# Edits to a nanobody against the TIR-type face of a plant ADP-ribosyl cyclase/hydrolase

The site pairs a broad greasy and aromatic surface with a polar, partly charged rim. A binder must bury hydrophobic side chains against the middle without stranding a charge there, and still satisfy the acidic and hydrogen-bonding groups at the edge. The target is an ADP-ribosyl cyclase/cyclic ADP-ribose hydrolase from the flowering plant group Mesangiospermae, possibly one domain of it. The binder is a nanobody, which meets the target through three loops (CDR1 to CDR3) and part of its framework. All structures and outcomes below were computed by a structure prediction model; none was measured.

Target sequence: MASTSTQKASSVTISHTYDVFLSFRGEDTRKNFTDHLYKNLDAYGICTFRDDEELEKGRDIAFDLSRAIEESKIFIVIFSKNYANSRWCLNELLKIIESMEEEGKIVLPIFYHVNPSDVRKQLGSYGDAFANHEKDADEEKKARIQKWRTALSKASNLSGWHIDEQ

Starting binder sequence: QVQLVESGGGLVQAGDSLRLSCAASGLTLSRSFSGWFRQAPGREREFVASIGPGSDSTYGTDSVKGRFAISRDNAKNTMYLQMNSLKPEDTAVYYCAALSFHRGANYGMYWGQGTQVTVSS

Folding the sequences together gives this model.
Amino acid sequence: MASTSTQKASSVTISHTYDVFLSFRGEDTRKNFTDHLYKNLDAYGICTFRDDEELEKGRDIAFDLSRAIEESKIFIVIFSKNYANSRWCLNELLKIIESMEEEGKIVLPIFYHVNPSDVRKQLGSYGDAFANHEKDADEEKKARIQKWRTALSKASNLSGWHIDEQ
Amino acid sequence: QVQLVESGGGLVQAGDSLRLSCAASGLTLSRSFSGWFRQAPGREREFVASIGPGSDSTYGTDSVKGRFAISRDNAKNTMYLQMNSLKPEDTAVYYCAALSFHRGANYGMYWGQGTQVTVSS
């Protein structure tokens, strides 16, 4: 095997363990809040995984979200206007909440220009997102939609941080 | 090992000011997301204000906007909440909290024990 694989094997526990996993809707926050947070964390030596849905285009199916979550200790979930429009974000949230409940991992919700009660109750833009998900849903999709709703309610009941304009 | 200790609460009249302090040990506030939460009797704990790591960026909930200001003294490793124009609705136990990203035993969300603020009309 090439020498590059050997170096990874000898340091794998450090290089494959993320301190922070960022869950966010790229359309809403990639170029502003999330980028600034990521750069700040990186500048302080905090190994941060940034799950950017935009890279899905052209990405093969080999991306292993479960491994990325398993390798992370703290999850920062950035709830923004269009977060719930993304099935990627909602499926990711399901796995994050599972890791919190099963493994005791820490989840910090950040409410970015959204009302926490709208996230908790799926109202406003979150209500609109779920109305769209529910169109023509079969029994399997209806069950998944209920899991998404439950995950949002659980996450929004955690002690979280609010980001409003100054 | 990590401790957050609030002080400065008390009984005041509507319209008065108070300054809460949160002294930290075992973690560095300037490398943390830190902030204040409050819990009124019979209600869930709610976010009040936060200050980000390594920056002057501060955020506050709408109900306290313009009246409360959060700040941090890095030399003292202490965070403050200046509360002006207090209203009876501000009556609650106030908690400081910090989310630490320091590797090792200091990763996590830490809470103080709380300080009571009571605002009488």
């Amino acid at each position: 095997m090439a020498s590059t694989s050997t170096q990874k094997a000898s340091s794998v526990t450090i290089s494959h363990t993320y301190d922070v996993f960022l869950s966010f809707r790229g359309e809403d926050t990639r170029k502003n809040f999330t980028d600034h947070l990521y750069k700040n964390l990186d500048a302080y030596g905090i190994c941060t995984f940034r799950d950017d849905e935009e890279l899905e285009k052209g990405r093969d199916i080999a991306f292993d979200l479960s491994r990325a979550i398993e390798e992370s200790k703290i999850f920062i979930v950035i709830f923004s206007k269009n977060y719930a429009n993304s099935r990627w974000c909602l499926n990711e949230l399901l796995k994050i909440i599972e890791s919190m409940e099963e493994e005791g991992k820490i989840v910090l919700p950040i409410f970015y220009h959204v009302n926490p009660s709208d996230v908790r109750k799926q109202l406003g833009s979150y209500g609109d997102a779920f109305a769209n998900h529910e169109k023509d849903a079969d029994e399997e999709k209806k069950a998944r939609i209920q899991k998404w709703r439950t995950a949002l309610s659980k996450a929004s009941n955690l002690s979280g941080w609010h980001i409003d304009e100054q | 090992q990590v401790q957050l200790v609030e002080s400065g609460g008390g009984l005041v009249q509507a319209g008065d000011s108070l300054r809460l302090s949160c002294a930290a040990s075992g973690l560095t506030l300037s490398r943390s997301f830190s902030g204040w939460f409050r819990q009124a009797p019979g209600r869930e704990r709610e976010f009040v204000a936060s200050i980000g790591p390594g920056s002057d960026s501060t955020y506050g909930t709408d109900s306290v906007k313009g009246r409360f200001a959060i700040s941090r003294d890095n030399a003292k490793n202490t965070m403050y909440l200046q509360m002006n124009s207090l209203k009876p609705e501000d009556t609650a136990v106030y908690y400081c909290a910090a989310l630490s990203f320091h590797r090792g035993a200091n990763y996590g969300m830490y809470w103080g024990q709380g300080t009571q603020v009571t605002v009488s009309s």

Residues are numbered sequentially along each chain. In the starting model, binder F101 (CDR3) filled a pocket formed by target V20, L41, I46 and I76, while binder L99 lay on target I74 and L108. Framework residues F37, F47 and W111 covered the stretch from target S159 to H162. At the rim, binder R103 formed a salt bridge with target D19. Each step below was made on the parent, meaning the best design so far.

1. The edit was S30M + F33L + P53V. In the parent, S30 (CDR1) only grazed target Y44, F33 (CDR1) lay on target L37, and the backbone of P53 (CDR2) hydrogen-bonded to target N40. The edited design was predicted to bind more tightly and became the parent. M30 now covered target Y44, L33 rested on target W161, and V53 met target L41. More greasy contact probably helped, though the three changes cannot be separated.

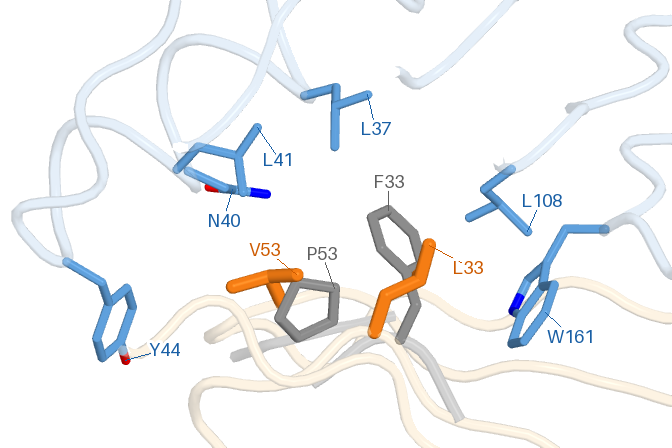
Close-up of F33L and P53V, with the old side chains gray, the new ones orange and the target's L37, N40, L41, Y44, L108 and W161 blue. Dashes in these pictures mark polar contacts in a single prediction; the text goes by what most predictions agree on, which may be fewer bonds.

2. The edit was M109L, in CDR3, where M109 sat against target W161. It was predicted to be neutral, and the parent was kept. L109 still lay on target W161, while framework residue K65 lost its contact with target Q166. Swapping one greasy side chain for another of similar size probably changed little here.

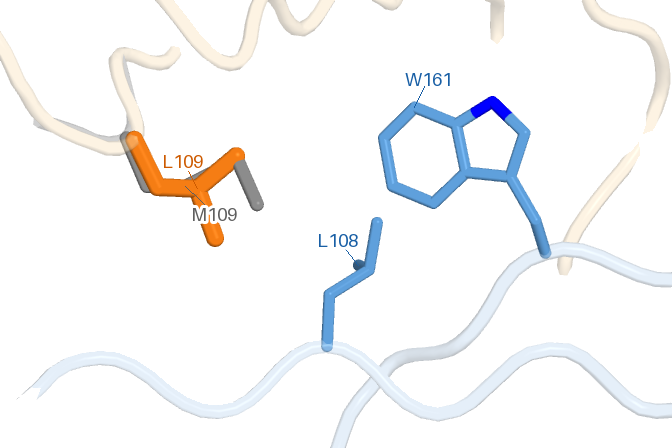
Close-up of M109L beside the target's L108 and W161.

3. The edit was S34N + G35L + R103K. S34 and G35, both in CDR1, made only slight contact with target W161; R103 touched target T17 and D19 and held the salt bridge to D19. The modelled interface deteriorated, and the parent was kept. The binder settled in a different pose: K103 lay on target Q166, N34 had no lasting contact, and L35 just reached target I74. The added bulk of leucine in place of glycine may have contributed, but no single edit can be blamed.

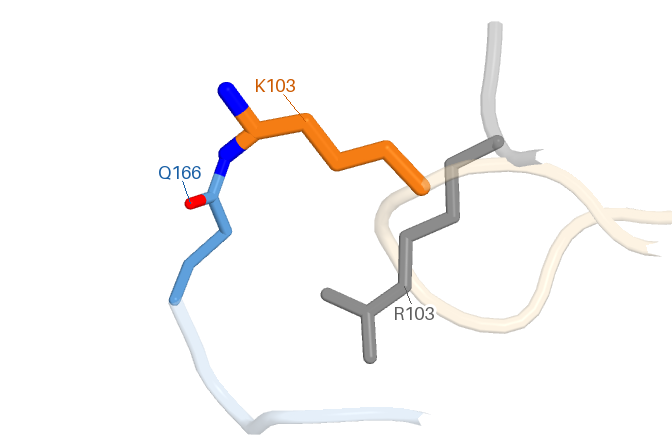
Close-up of R103K near the target's Q166, with the old binder laid onto the new pose.

4. The edit was R103F, which removed the same arginine and its salt bridge to target D19. The change was predicted to be tolerated, with no clear gain or loss, so the parent stayed in place. F103 lay against target D19 and I46, and K65 again lost target Q166. Aromatic contact with I46 may have made up for the lost charge pairing.

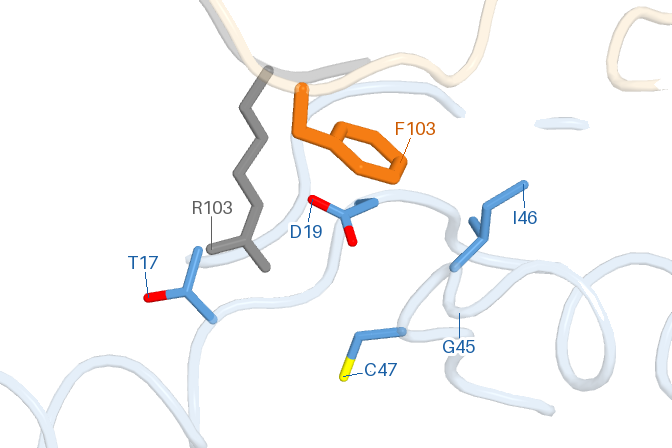
Close-up of R103F with the target's T17, D19, G45, I46 and C47.

5. The edit was S55R + Y59I + Y107N. S55 (CDR2) barely reached target N40, and Y59 (CDR2) covered target I163. Y107 (CDR3) lay over target K73, I74 and I106, and its side chain hydrogen-bonded to the backbone of I74. The combination was predicted to be severely damaging and was dropped. The model found no reliable placement, so there are no new contacts to read. Smaller side chains at 59 and 107 would cover less of the target, but the edits were not tested apart.

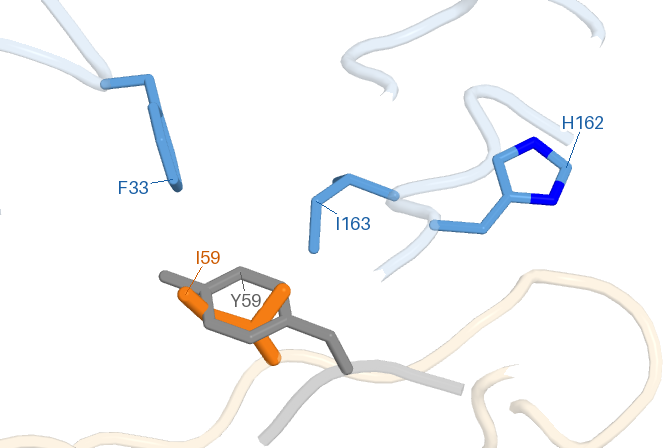
Close-up of Y59I near the target's F33, H162 and I163.

6. The edit was L33K + V53P + F101I. L33 lay on target W161, V53 on target L41, and F101 in the pocket of target V20, L41, I46, I74 and I76. The design was predicted to bind far more weakly, and the parent was kept. No dependable pose emerged. A charged lysine on a greasy surface is one plausible cause, and the loss of the aromatic ring at 101 is another.

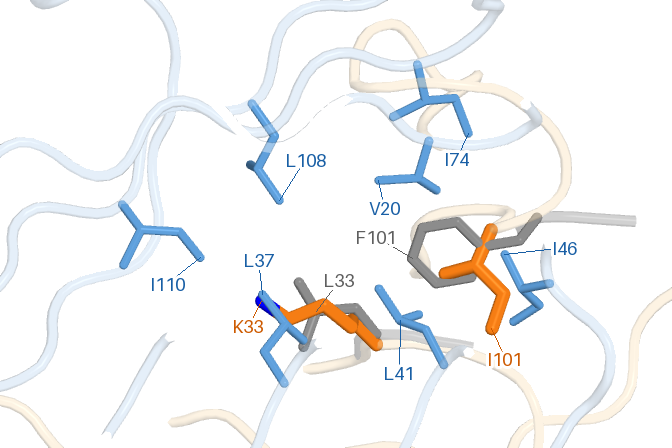
Close-up of L33K and F101I, with the variant laid onto the earlier pose, near the target's V20, L37, L41, I46, I74, L108 and I110.

7. The edit was L33R alone, at the CDR1 position resting on target W161. It too was predicted to be severely damaging, and the parent was kept. The model again gave no trustworthy arrangement. As this was a single change, the loss belongs to it; burying a positive charge among greasy residues is the likely reason.

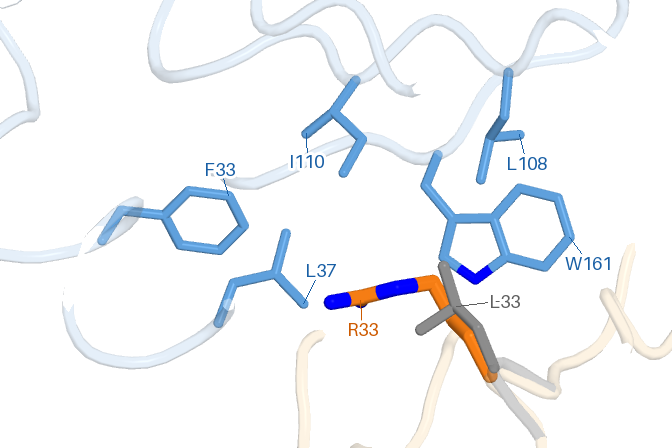
Close-up of L33R, with the variant laid onto the earlier pose, near the target's F33, L37, L108, I110 and W161.

8. The edit was S55L, in CDR2, where S55 only grazed target N40. It was predicted to be advantageous and became the parent. L55 made just a slight contact with target F33. Nearby, the side chain of T58 gained a hydrogen bond to the backbone of target H162 and a contact with I163, while Y59 gave up its own contact with I163. The new leucine touched so little that its direct contacts do not fully explain the gain.

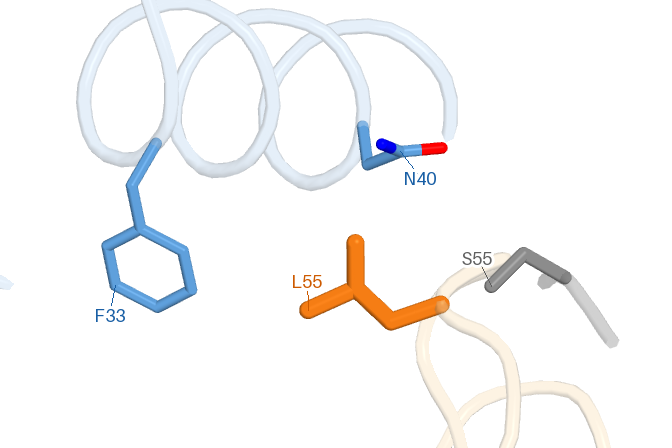
Close-up of S55L near the target's F33 and N40, with the old binder laid onto the new pose.

9. The edit was S100N + Y107R, both in CDR3. S100 lightly touched target I74, and Y107 lay on target K73 and I74. The modelled interface improved, and this design became the parent. R107 kept both of those contacts and added a salt bridge to target D19, while N100 touched I74 no more than serine had. V53 lost its contact with target N40, and T58 its hydrogen bond to H162. The pairing of opposite charges at D19 is the likeliest source of the gain, though the edits were not separated.

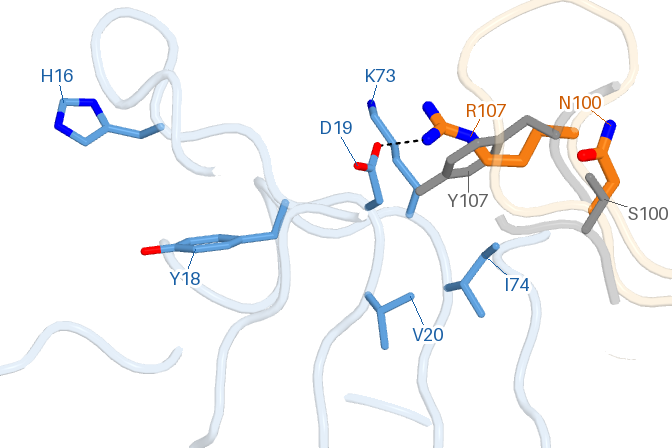
Close-up of S100N and Y107R near the target's H16, Y18, D19, V20, K73 and I74.

10. The edit was S34E + S50A + Y59F. S34 brushed target W161, S50 (CDR2) both touched and hydrogen-bonded to W161, and Y59 made slight contact with target H162 and D164. The design was predicted to bind far more weakly, and the parent was kept. E34 and A50 remained near W161, without the hydrogen bond from position 50, and F59 only grazed target I163. A negative charge set beside an aromatic residue may have hurt, but the three edits cannot be told apart.

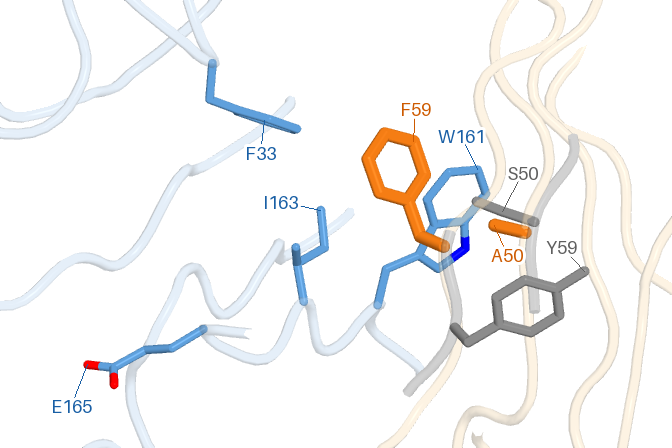
Close-up of S50A and Y59F near the target's F33, W161, I163 and E165.

11. The edit was L33V + F101I + M109I. L33 and M109 both lay on target W161, and F101 on target V20, L41 and I46. The outcome was predicted to be severely damaging, and the parent was kept. The model did not commit to a pose. All three replacements were still greasy, which suggests that size and shape matter here as well as hydrophobicity.

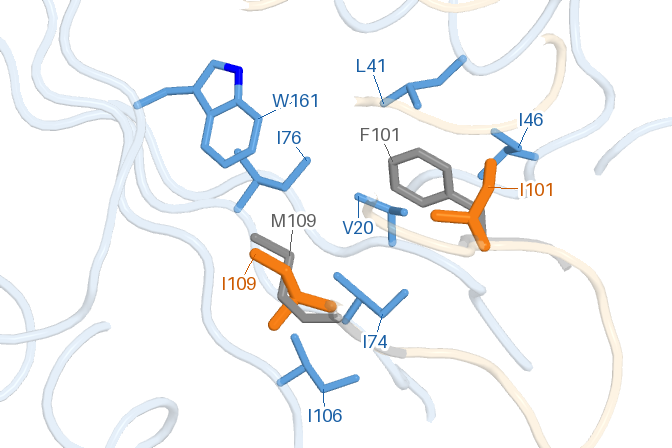
Close-up of F101I and M109I, with the variant laid onto the earlier pose, near the target's V20, L41, I46, I74, I76, I106 and W161.

12. The edit was Y59F + N100Q + G108L. All three old residues made only slight contacts: Y59 with target H162 and D164, N100 with I74, and G108 (CDR3) with I106. The modelled interface deteriorated sharply, and the parent was kept. No steady pose was found. Such light contacts do not account for so large a loss; the bulk of leucine in place of glycine is one possible cause.

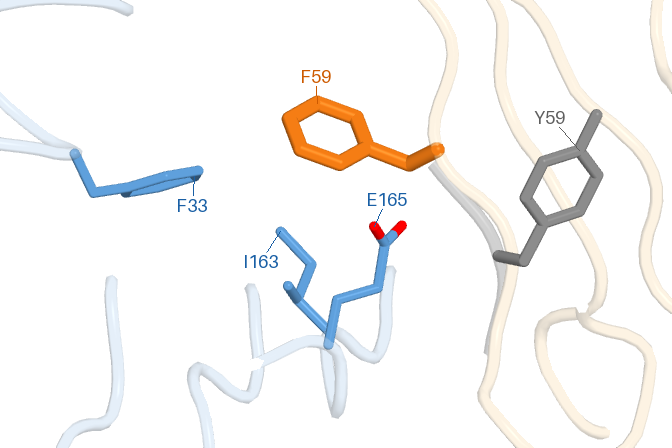
Close-up of Y59F, with the variant laid onto the earlier pose, near the target's F33, I163 and E165.

13. The edit was R31Y, in CDR1, where R31 lightly touched target Y44. This single change was predicted to weaken binding greatly, and the parent was kept. Y31 actually made fuller contact with Y44, while the backbone of G54 lost a hydrogen bond to target H36. The contacts do not explain the size of the loss.

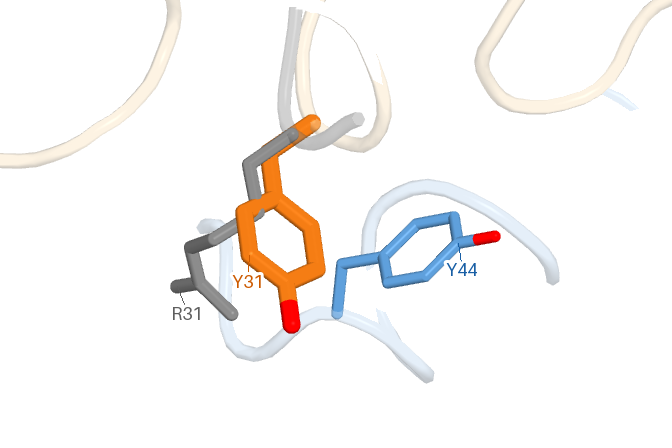
Close-up of R31Y beside the target's Y44.

14. The edit was V53P + L55S, which put the starting residues back at both CDR2 positions. V53 lay on target L41 and Y44, and L55 on target F33. The reversal was predicted to be severely damaging, and the parent was kept. The model offered no convincing pose. Losing greasy contact at both positions may have mattered, but the pair leaves their shares unknown.

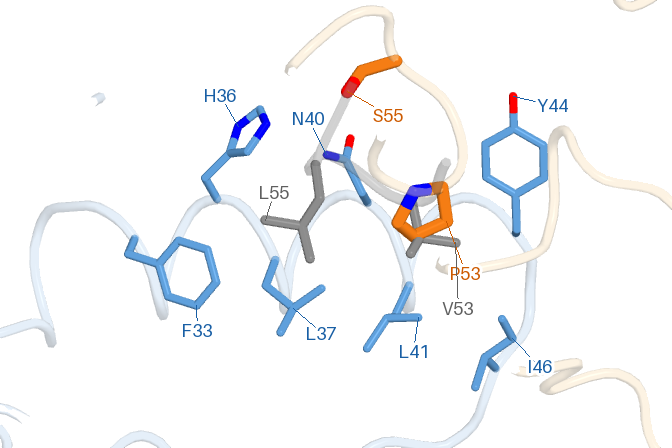
Close-up of V53P and L55S near the target's F33, H36, L37, N40, L41, Y44 and I46.

15. The edit was G54Q + S57G, also in CDR2. The backbone of G54 hydrogen-bonded to target H36, and S57 had no lasting contact. The design was predicted to bind far more weakly, and the parent was kept. Its placement could not be resolved. Glutamine may have been too bulky where glycine sat close to the target, though S57G was not tested separately.

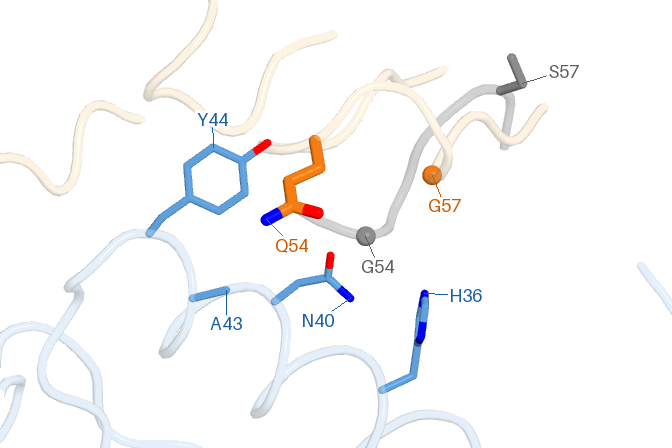
Close-up of G54Q and S57G, with the variant laid onto the earlier pose, near the target's H36, N40, A43 and Y44.

16. The edit was M109L, tried earlier on a different parent. M109 again lay on target W161. This time the change was predicted to bind more weakly, and the parent was kept. L109 lost W161 and merely grazed target I106. Less cover over the tryptophan is a reasonable explanation.

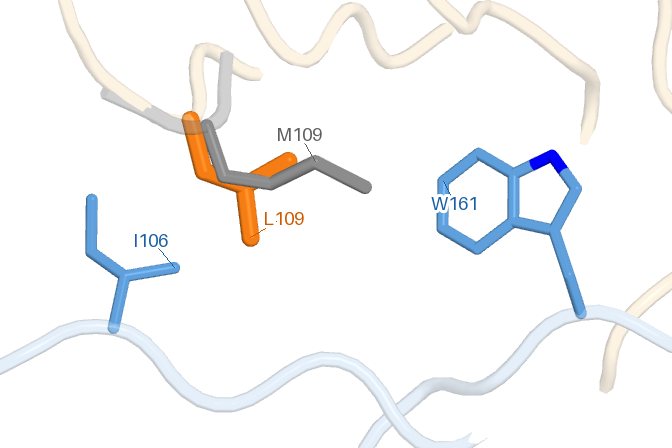
Close-up of M109L near the target's I106 and W161.

17. The edit was L55S + S57T + M109L. L55 lay on target F33, S57 touched nothing steadily, and M109 lay on target W161. The combination was predicted to bind more tightly and became the parent. S55 and L109 made only slight contacts, and T57 none that lasted. Elsewhere, L33 gained target L108, Y59 regained I163, and the backbone of V53 hydrogen-bonded to N40; the hydrogen bonds from S50 to W161 and from G54 to H36 were lost, as was V53's contact with L41. M109L alone had been unfavorable on this same parent, so the gain depended on the other edits or on the combination, perhaps through this wider resettling.

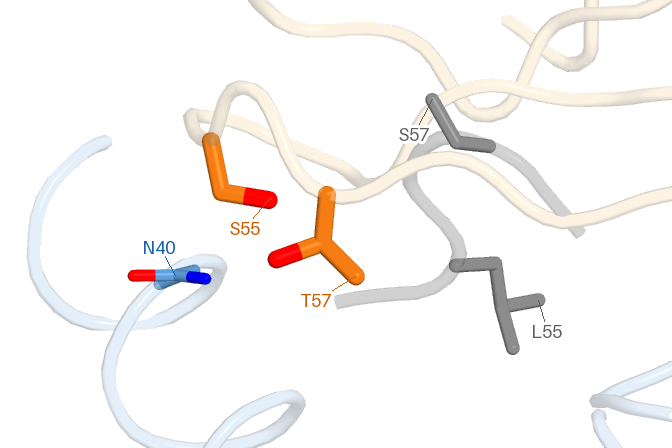
Close-up of L55S and S57T near the target's N40, with the old binder laid onto the new pose.

The design from step 17 was the best overall, and it was predicted to bind far more tightly than the starting binder. Relative to the start it carries S30M + F33L + P53V + S57T + S100N + Y107R + M109L.

Final binder sequence: QVQLVESGGGLVQAGDSLRLSCAASGLTLMRSLSGWFRQAPGREREFVASIGVGSDTTYGTDSVKGRFAISRDNAKNTMYLQMNSLKPEDTAVYYCAALNFHRGANRGLYWGQGTQVTVSS

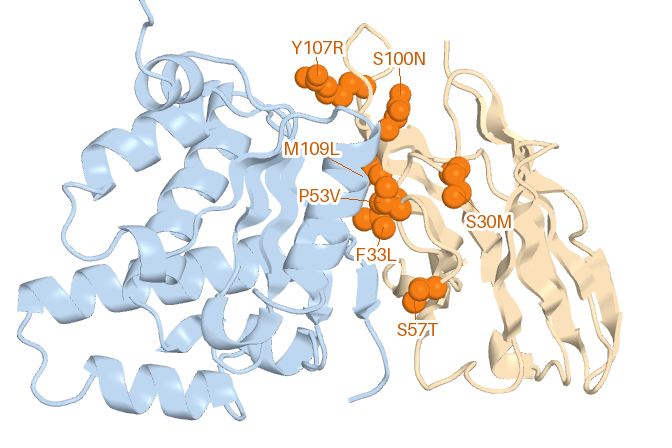
The whole final complex, with the target pale blue, the binder pale orange and the side chains that differ from the start shown as orange spheres.

**What this target wants from a binder.** The predictions favor a greasy core with charge kept to the rim. At the center, binder F101 fills the pocket of target V20, L41, I46, I74 and I76; isoleucine there appeared only in failed combinations, so a large aromatic side chain looks preferable, though this was never tested alone. Position 33 favors leucine, set against target L108 and W161. Arginine there was damaging by itself, and lysine and valine failed alongside other edits. Binder L99, F37, F47 and W111 also cover the greasy surface and its edge, but were never varied.

At the rim, target D19 favors positive charge. R107 and R103 both pair with it in the final model, yet phenylalanine at 103 was tolerated in an earlier parent, so that second salt bridge may not be essential. R31, beside target Y44, is best left alone, since tyrosine was strongly unfavorable there for reasons the contacts do not show.

CDR2 is more dependent on context. Valine at 53 is favored over a return to proline, but only on the evidence of grouped edits. Position 55 accepted leucine in one parent and serine in a later combination, and position 109 likewise changed its verdict with its surroundings. Tyrosine at 59 is the cautious choice, because its replacements appeared only in failed groups. The same caution applies to adding bulk at glycines 35, 54 and 108, or a negative charge at position 34 near target W161.